Student: The target is a bacterial PIN domain-containing protein: MRYLLDTHAILWWRQDDPRLPHRIDALLQSTENEILFSQVSLWEIAIKRSLGKLKLEGSLEEFVDGLRNEQGFVMLPLDVSHFTRLETLPYHHGDPFDRLLIAQAMEIGAIAVTDDAAWKKYRVKTRW

The starting design is a 64-residue minibinder: MSVVEKFLKFFAEYFKHIRGDDDDDDVEEDLRIFIRFMRIMAKALGIELDEDDIDTFREWVASQ

Structure prediction before any mutation:
Amino acid sequence: MRYLLDTHAILWWRQDDPRLPHRIDALLQSTENEILFSQVSLWEIAIKRSLGKLKLEGSLEEFVDGLRNEQGFVMLPLDVSHFTRLETLPYHHGDPFDRLLIAQAMEIGAIAVTDDAAWKKYRVKTRW
Amino acid sequence: MSVVEKFLKFFAEYFKHIRGDDDDDDVEEDLRIFIRFMRIMAKALGIELDEDDIDTFREWVASQ
């Protein structure tokens, strides 16, 4: 199965945050699953850190290295075409970064790892 | 709408979203941080921004 993490799930996974359900923790560790995260989430994290709205221990480089090289998660690139796709999405979600993630999940047919009910208004399968 | 305009609207929407209704923060400092990221991200994506584009962003954000 192919799963795309939303930004919160990425942060909670790396921080060993108890808000991440144990069943999701097991899902992310299974070798049967392809776990994806997006450059969209990395841009959002970087912006929020600079604004003082998000705390992250260590560097962003170390954070990304942990996801890719220690966990084996696959990074989806952000491309210009994703902004064009935003115009075709209904405005069920107020956060434009989340709408970019939704667009990526729909494009590749990934199951979204998210507890955000707004995602269910789109044609995307979710797990939490 | 051009790719540049879509990009600018994306950032304008996010600026308003992340600040919400709260006016007690330093709007100008946040704006400088945002413009810096807009320039970096545009360069990474191959989107050309000029000073008129930055002025357009400032106007859209201020139109609240």

Where do they meet?

Tutor: The binder's first two helices cover a largely hydrophobic target surface that includes Trp43, Ile47, Leu51, Phe83, Pro96 and Phe97, with charged residues such as Lys53, Glu87 and Arg99 around it. All structures and binding effects here are a model's predictions, not measurements.

Student: In the binder, Phe10 on helix 1 nestles among target Phe83, Leu86, Pro96, Phe97 and Leu100, while Ile33 on helix 2 meets target Ser50 and Leu51. Should I prioritize F10Q with I33V?

Tutor: No, predicted binding falls sharply, and the model cannot place the binder reliably. Polar glutamine probably suits that greasy pocket poorly, though the shorter valine may contribute.

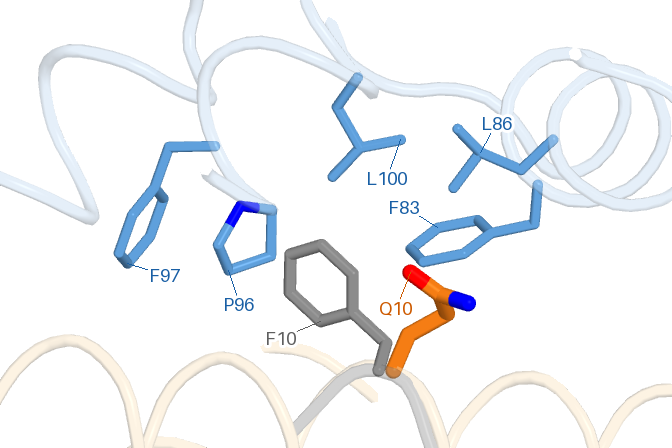
F10Q beside target Phe83, Leu86, Pro96, Phe97 and Leu100, with the old side chain gray, the new one orange and target residues blue. In every panel, a dashed line is a polar contact in that particular model; some don't hold up in repeat predictions, and the text doesn't count them.

Student: Binder Glu29, on helix 2, has no lasting contact with the target. Is E29K worth pursuing?

Tutor: Yes, it is predicted to bind better and becomes the best design so far, so we build on it. Lys29 makes no lasting contact either, leaving the gain unexplained by the interface.

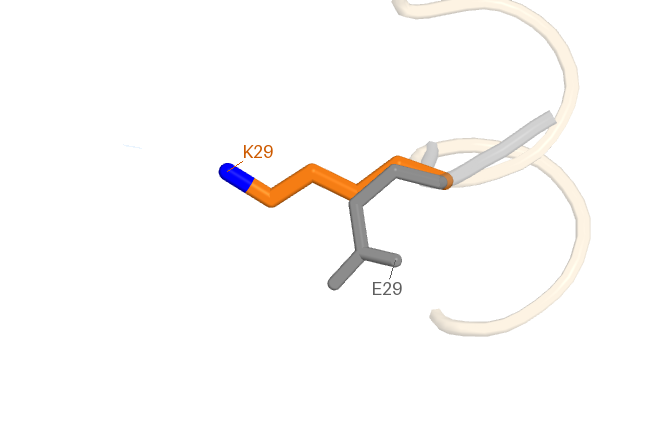
E29K, with no target residue near enough to draw.

Student: Binder Met41, on helix 2, lies against target Trp43 and Leu78. Does M41K improve binding?

Tutor: No, modelled binding weakens. Lys41 keeps Trp43 but loses Leu78, and binder Ile40 and Leu45 lose hold of Trp43 and Leu78, respectively. A charged tip is probably unwelcome in this nonpolar cluster.

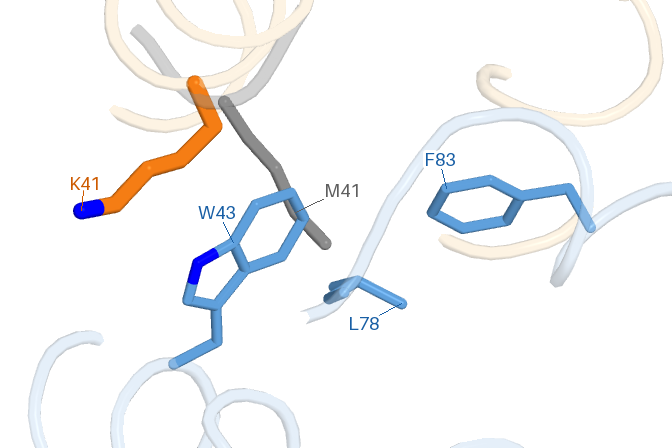
M41K near target Trp43, Leu78 and Phe83.

Student: Binder Lys6, on helix 1, touches target Phe83 and forms a salt bridge with Glu87. Binder Trp60, on helix 3, has no regular target partner. What happens with K6L plus W60Y?

Tutor: Predicted binding stays put, so neither is kept. Leu6 rests against target Thr84 and Glu87, the backbone of binder Met1 hydrogen-bonds to Glu87, and Tyr60 stays off the interface. The salt bridge seems replaceable.

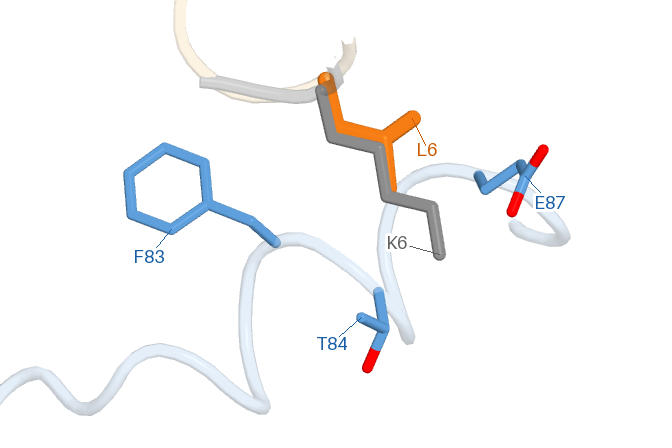
K6L near target Phe83, Thr84 and Glu87.

Student: Binder Tyr14, on helix 1, contacts target Ile47, Pro96 and Phe97. Would Y14T disrupt binding?

Tutor: Yes, it is expected to bind worse. Thr14 keeps Pro96 and Phe97 but misses Ile47, and binder Glu13 loses its salt bridge to target Arg99. Threonine is probably too small to replace the ring.

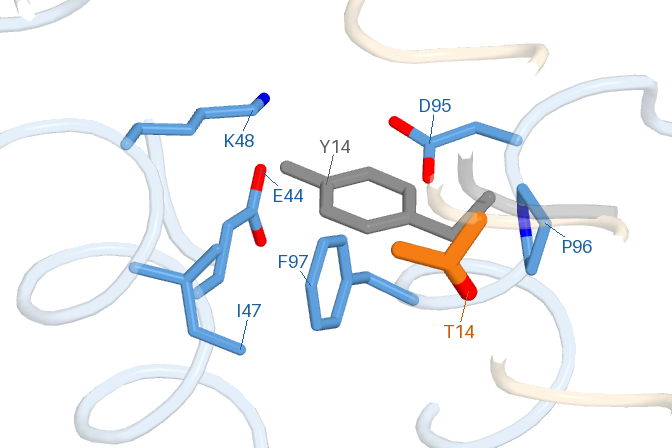
Y14T among target residues including Ile47, Pro96 and Phe97.

Student: Besides that bridge, binder Glu13 hydrogen-bonds to target Tyr91 and touches Pro96. Should I prioritize E13S with Y14Q, again replacing the ring beside Ile47?

Tutor: No, computed binding drops steeply. Ser13 only grazes Pro96. Gln14 hydrogen-bonds to target Asp95 and the Phe97 backbone but loses Ile47. The new bonds apparently cannot repay what the two mutations remove.

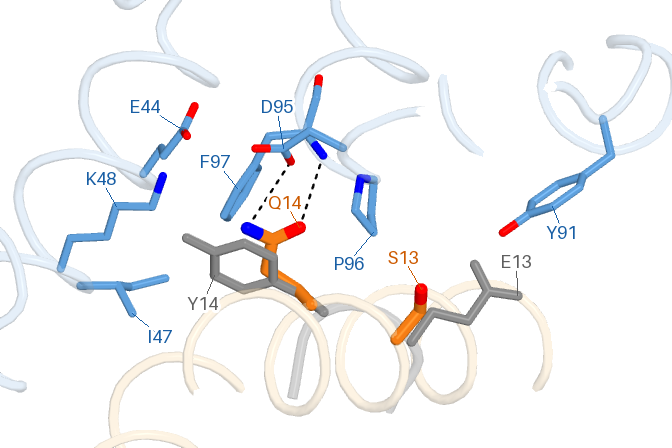
Y14Q and E13S near target Ile47, Tyr91, Asp95, Pro96 and Phe97.

Student: Further along binder helix 1, His17 meets target Asp95 and Pro96, and Ile18 meets target Lys48, Leu51 and Lys53. Is H17N with I18E worth pursuing?

Tutor: No, predicted binding is far weaker. Asn17 trades its contacts for a hydrogen bond to the target's Gly94 backbone. Glu18 forms a salt bridge with Lys53 but loses Lys48. Close packing may matter more here than polar pairing, though either mutation could be responsible.

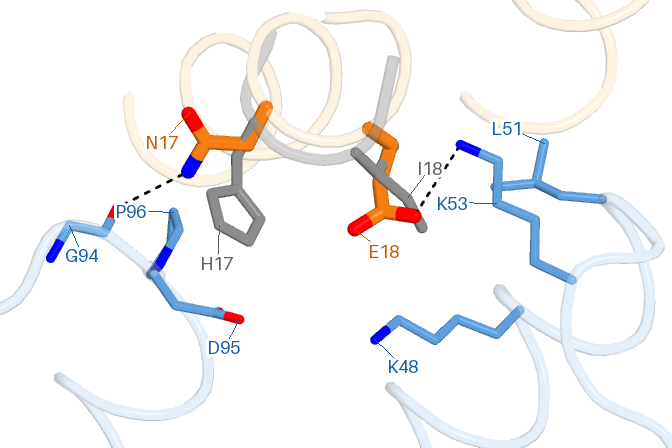
I18E and H17N near target Lys48, Leu51, Lys53, Gly94, Asp95 and Pro96.

Student: Back at binder Tyr14, over target Ile47, Pro96 and Phe97, does Y14R improve binding?

Tutor: No, expected binding plunges, and no dependable arrangement of the complex emerges. Arginine is large, but a flexible, charged chain is probably a poor substitute for a ring on this surface.

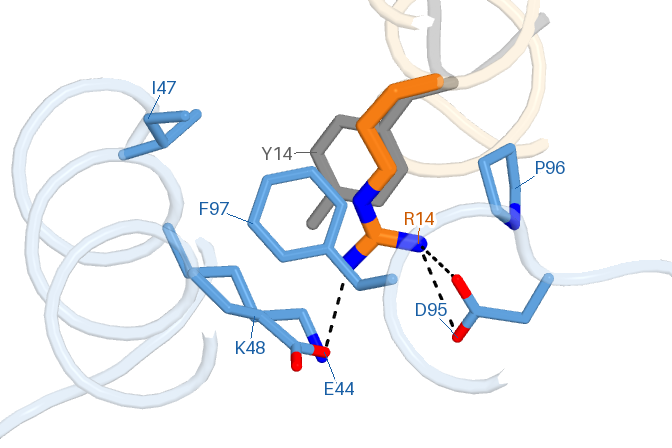
Y14R near target Glu44, Ile47, Asp95, Pro96 and Phe97.

Student: What happens with F10Y plus I33A, changing the binder residues in the target's Phe83 pocket and beside its Ser50 and Leu51?

Tutor: Predicted binding falls a long way, and the binder's placement becomes uncertain. The pocket may not tolerate a buried hydroxyl, or alanine may leave a gap by Leu51. This candidate cannot separate the two.

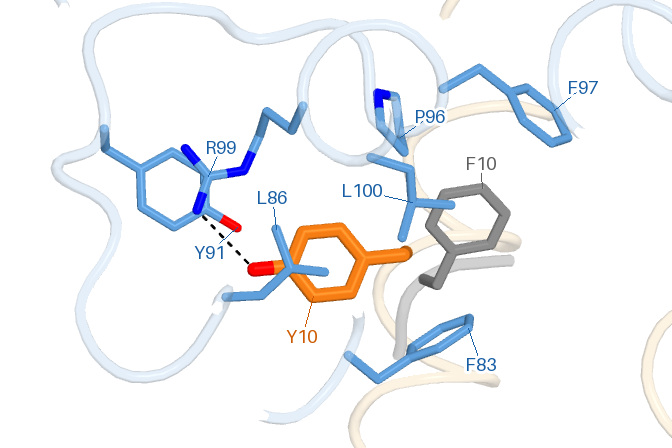
F10Y among target residues including Phe83, Leu86, Pro96, Phe97 and Leu100.

Student: Would K6G disrupt binding, given binder Lys6's contacts with target Phe83 and Glu87?

Tutor: No, modelled binding looks undisturbed, and we keep lysine for now. Gly6 has no lasting target contact, while binder Met1 settles against Glu87. The side chain at position 6 seems to contribute little.

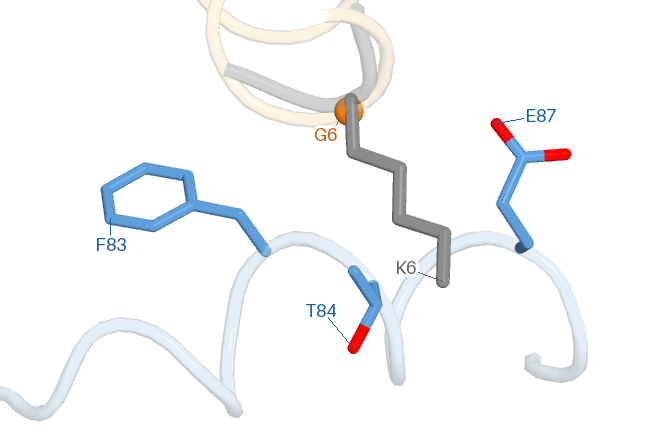
K6G near target Phe83, Thr84 and Glu87.

Student: Met1, at the binder's tip, just brushes target Glu87. Should I prioritize M1K?

Tutor: There is no particular reason to, as predicted binding is unchanged. Lys1 forms no lasting contact despite the nearby acid, perhaps because the chain end is mobile.

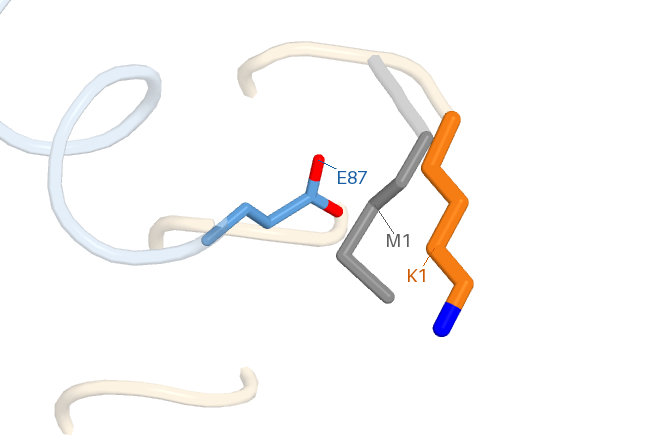
M1K near target Glu87.

Student: Is F10N with E13D worth pursuing? Binder Phe10 fills the pocket by target Phe83, and binder Glu13 reaches target Tyr91, Pro96 and Arg99.

Tutor: No, it is predicted to bind much worse, with no trustworthy docked structure. Asparagine is small and polar for that pocket, and aspartate has less reach than glutamate. Every candidate replacing Phe10 has fared badly, which points to that ring, although each carried a second mutation.

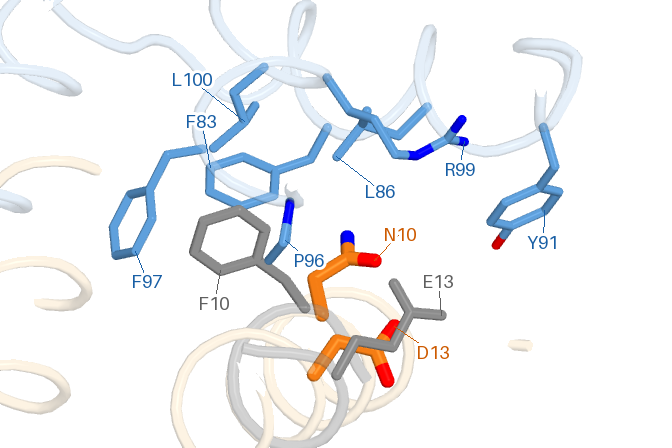
F10N and E13D near target Phe83, Leu86, Tyr91, Phe97 and Arg99.

Student: Binder Phe11, on helix 1, leans on target Ile47. Does F11M improve binding?

Tutor: No, computed binding goes down. Met11 scarcely reaches Ile47. Despite some new contacts elsewhere, binder Ile18 loses target Lys48 and Lys53, and binder Phe34 loses target Leu51. The rigid ring may help position its neighbors.

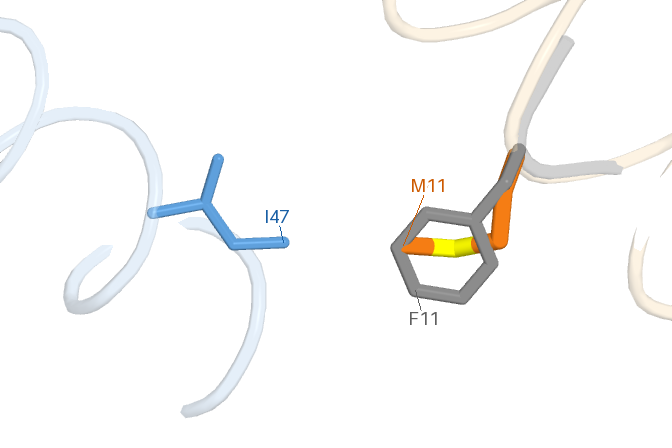
F11M beside target Ile47.

Student: What happens with K6L plus H17F? Binder Lys6 touches target Phe83 and Glu87, and binder His17 touches target Asp95 and Pro96.

Tutor: Predicted binding goes up, making this the best design so far, and both mutations join E29K. Leu6 contacts target Phe83, Thr84 and Glu87, while Phe17 covers Gly94, Asp95 and Pro96. The gain comes even though binder Glu13 loses its bridge to target Arg99. Since the earlier candidate with K6L was neutral, a more hydrophobic ring on that loop is a plausible cause, but H17F is never tested alone.

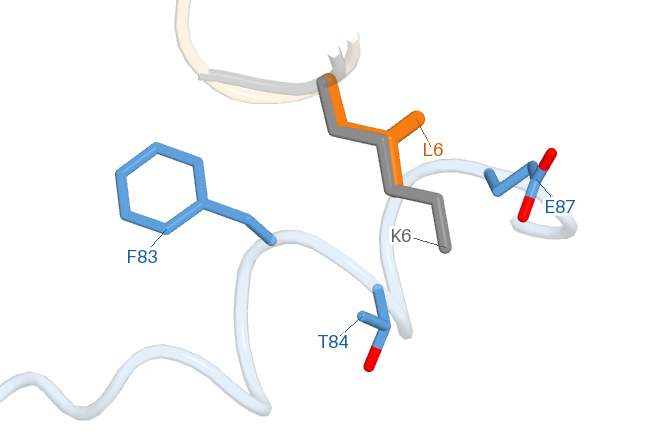
K6L against target Phe83, Thr84 and Glu87.

Student: Binder Tyr14 now touches target Pro96 and Phe97, and binder Phe34, on helix 2, touches target Leu51. Would Y14F with F34Y disrupt binding?

Tutor: Yes, expected binding drops sharply. Phe14 adds target Ile47 and Lys48, while Tyr34 shifts from Leu51 to Ile47. The contacts don't readily explain so large a fall. Removing one hydroxyl, adding the other, or both could be costly.

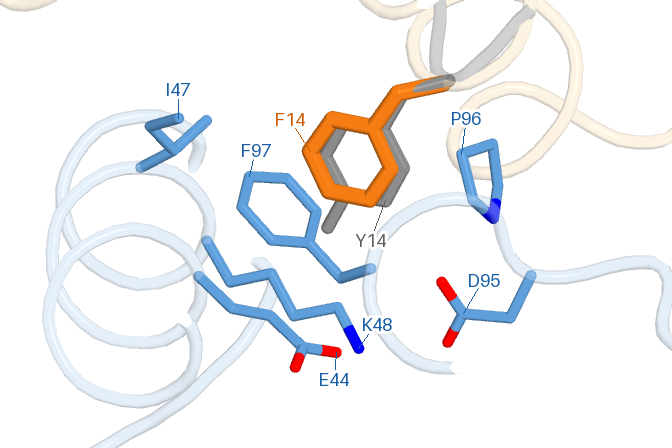
Y14F near target Ile47, Lys48, Pro96 and Phe97.

Student: Binder Phe37, on helix 2, meets target Trp43, Ala46, Ile47 and Ser50. Should I prioritize F37H?

Tutor: Not especially. Predicted binding is about the same, so Phe37 stays. His37 loses Trp43 but keeps the others and hydrogen-bonds to Ser50, and binder Glu13 regains its bridge to target Arg99. These gains may offset the lost packing.

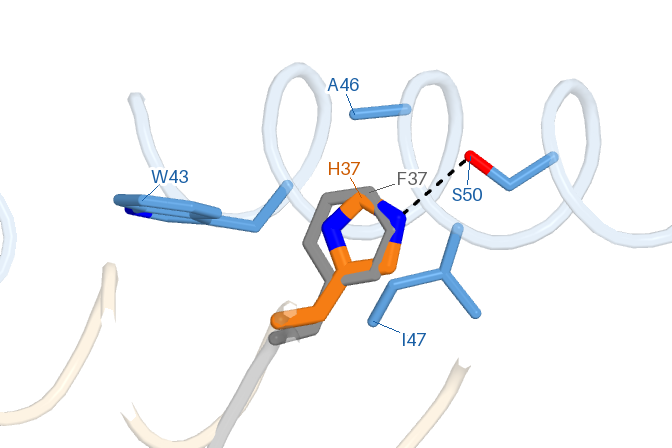
F37H near target Trp43, Ala46, Ile47 and Ser50.

Student: Is M41Q worth pursuing, where the binder's methionine lies against target Trp43 and Leu78?

Tutor: No, it is modelled to bind worse. Gln41 hydrogen-bonds to Trp43 but loses Leu78, and binder Ile40 and Leu45 give up the same contacts as with lysine. Glutamine is uncharged, so polarity itself is the likely problem.

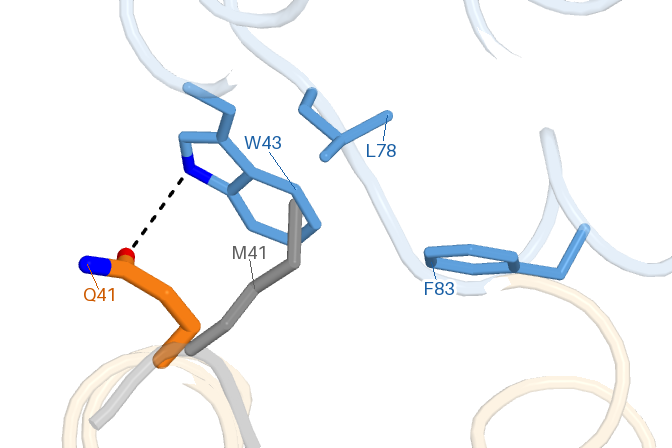
M41Q near target Trp43, Leu78 and Phe83.

Student: Does F34I improve binding, replacing the binder's ring beside target Leu51?

Tutor: No, predicted binding stays about the same, and it isn't kept. Ile34 only skims target Ile47 and Leu51, while binder Tyr14 regains Ile47. A smaller hydrophobic side chain seems sufficient here.

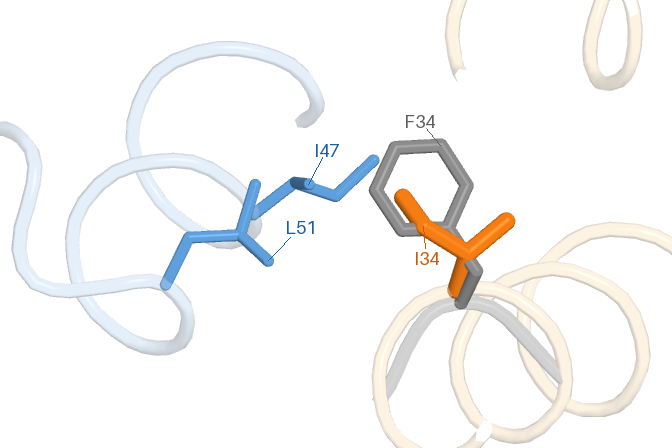
F34I near target Ile47 and Leu51.

Student: Which design is best overall?

Tutor: The one carrying K6L, H17F and E29K. It has a confidently modelled interface and is predicted to bind far better than the start: MSVVELFLKFFAEYFKFIRGDDDDDDVEKDLRIFIRFMRIMAKALGIELDEDDIDTFREWVASQ

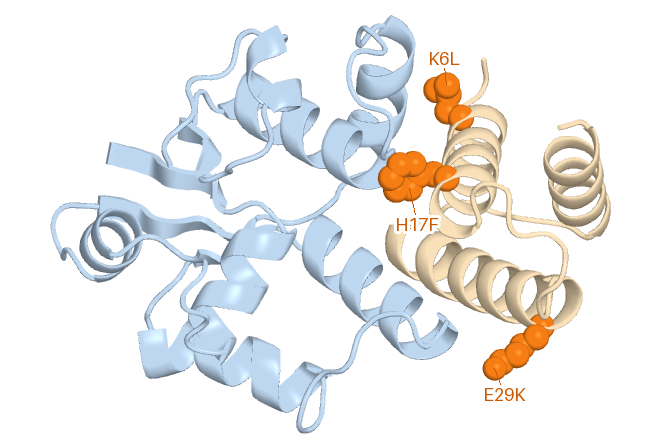
The final complex, with the target pale blue, the binder pale orange and the side chains that differ from the start as orange spheres.

Student: So what does this target want from a binder?

Tutor: The predictions favor broad hydrophobic and aromatic coverage. On helix 1, that means Phe10 in the pocket formed by target Phe83, Leu86, Pro96, Phe97 and Leu100, Phe11 against target Ile47, and Tyr14 over target Pro96 and Phe97. They also favor Phe17 on the target's Gly94 to Pro96 loop and Ile18 by its Leu51, though the evidence for positions 10, 17 and 18 comes from paired mutations.

On helix 2, they favor nonpolar Met41 against target Trp43 and Leu78, and Lys29 for reasons the contacts don't reveal. Binder position 34 accepts isoleucine, position 37 accepts histidine, and positions 1 and 6 look forgiving.

The predictions argue against small or charged replacements for binder Tyr14, methionine at position 11 and polar side chains at position 41. Above all, avoid giving up hydrophobic packing for a hydrogen bond or salt bridge, a trade that at best breaks even in these models.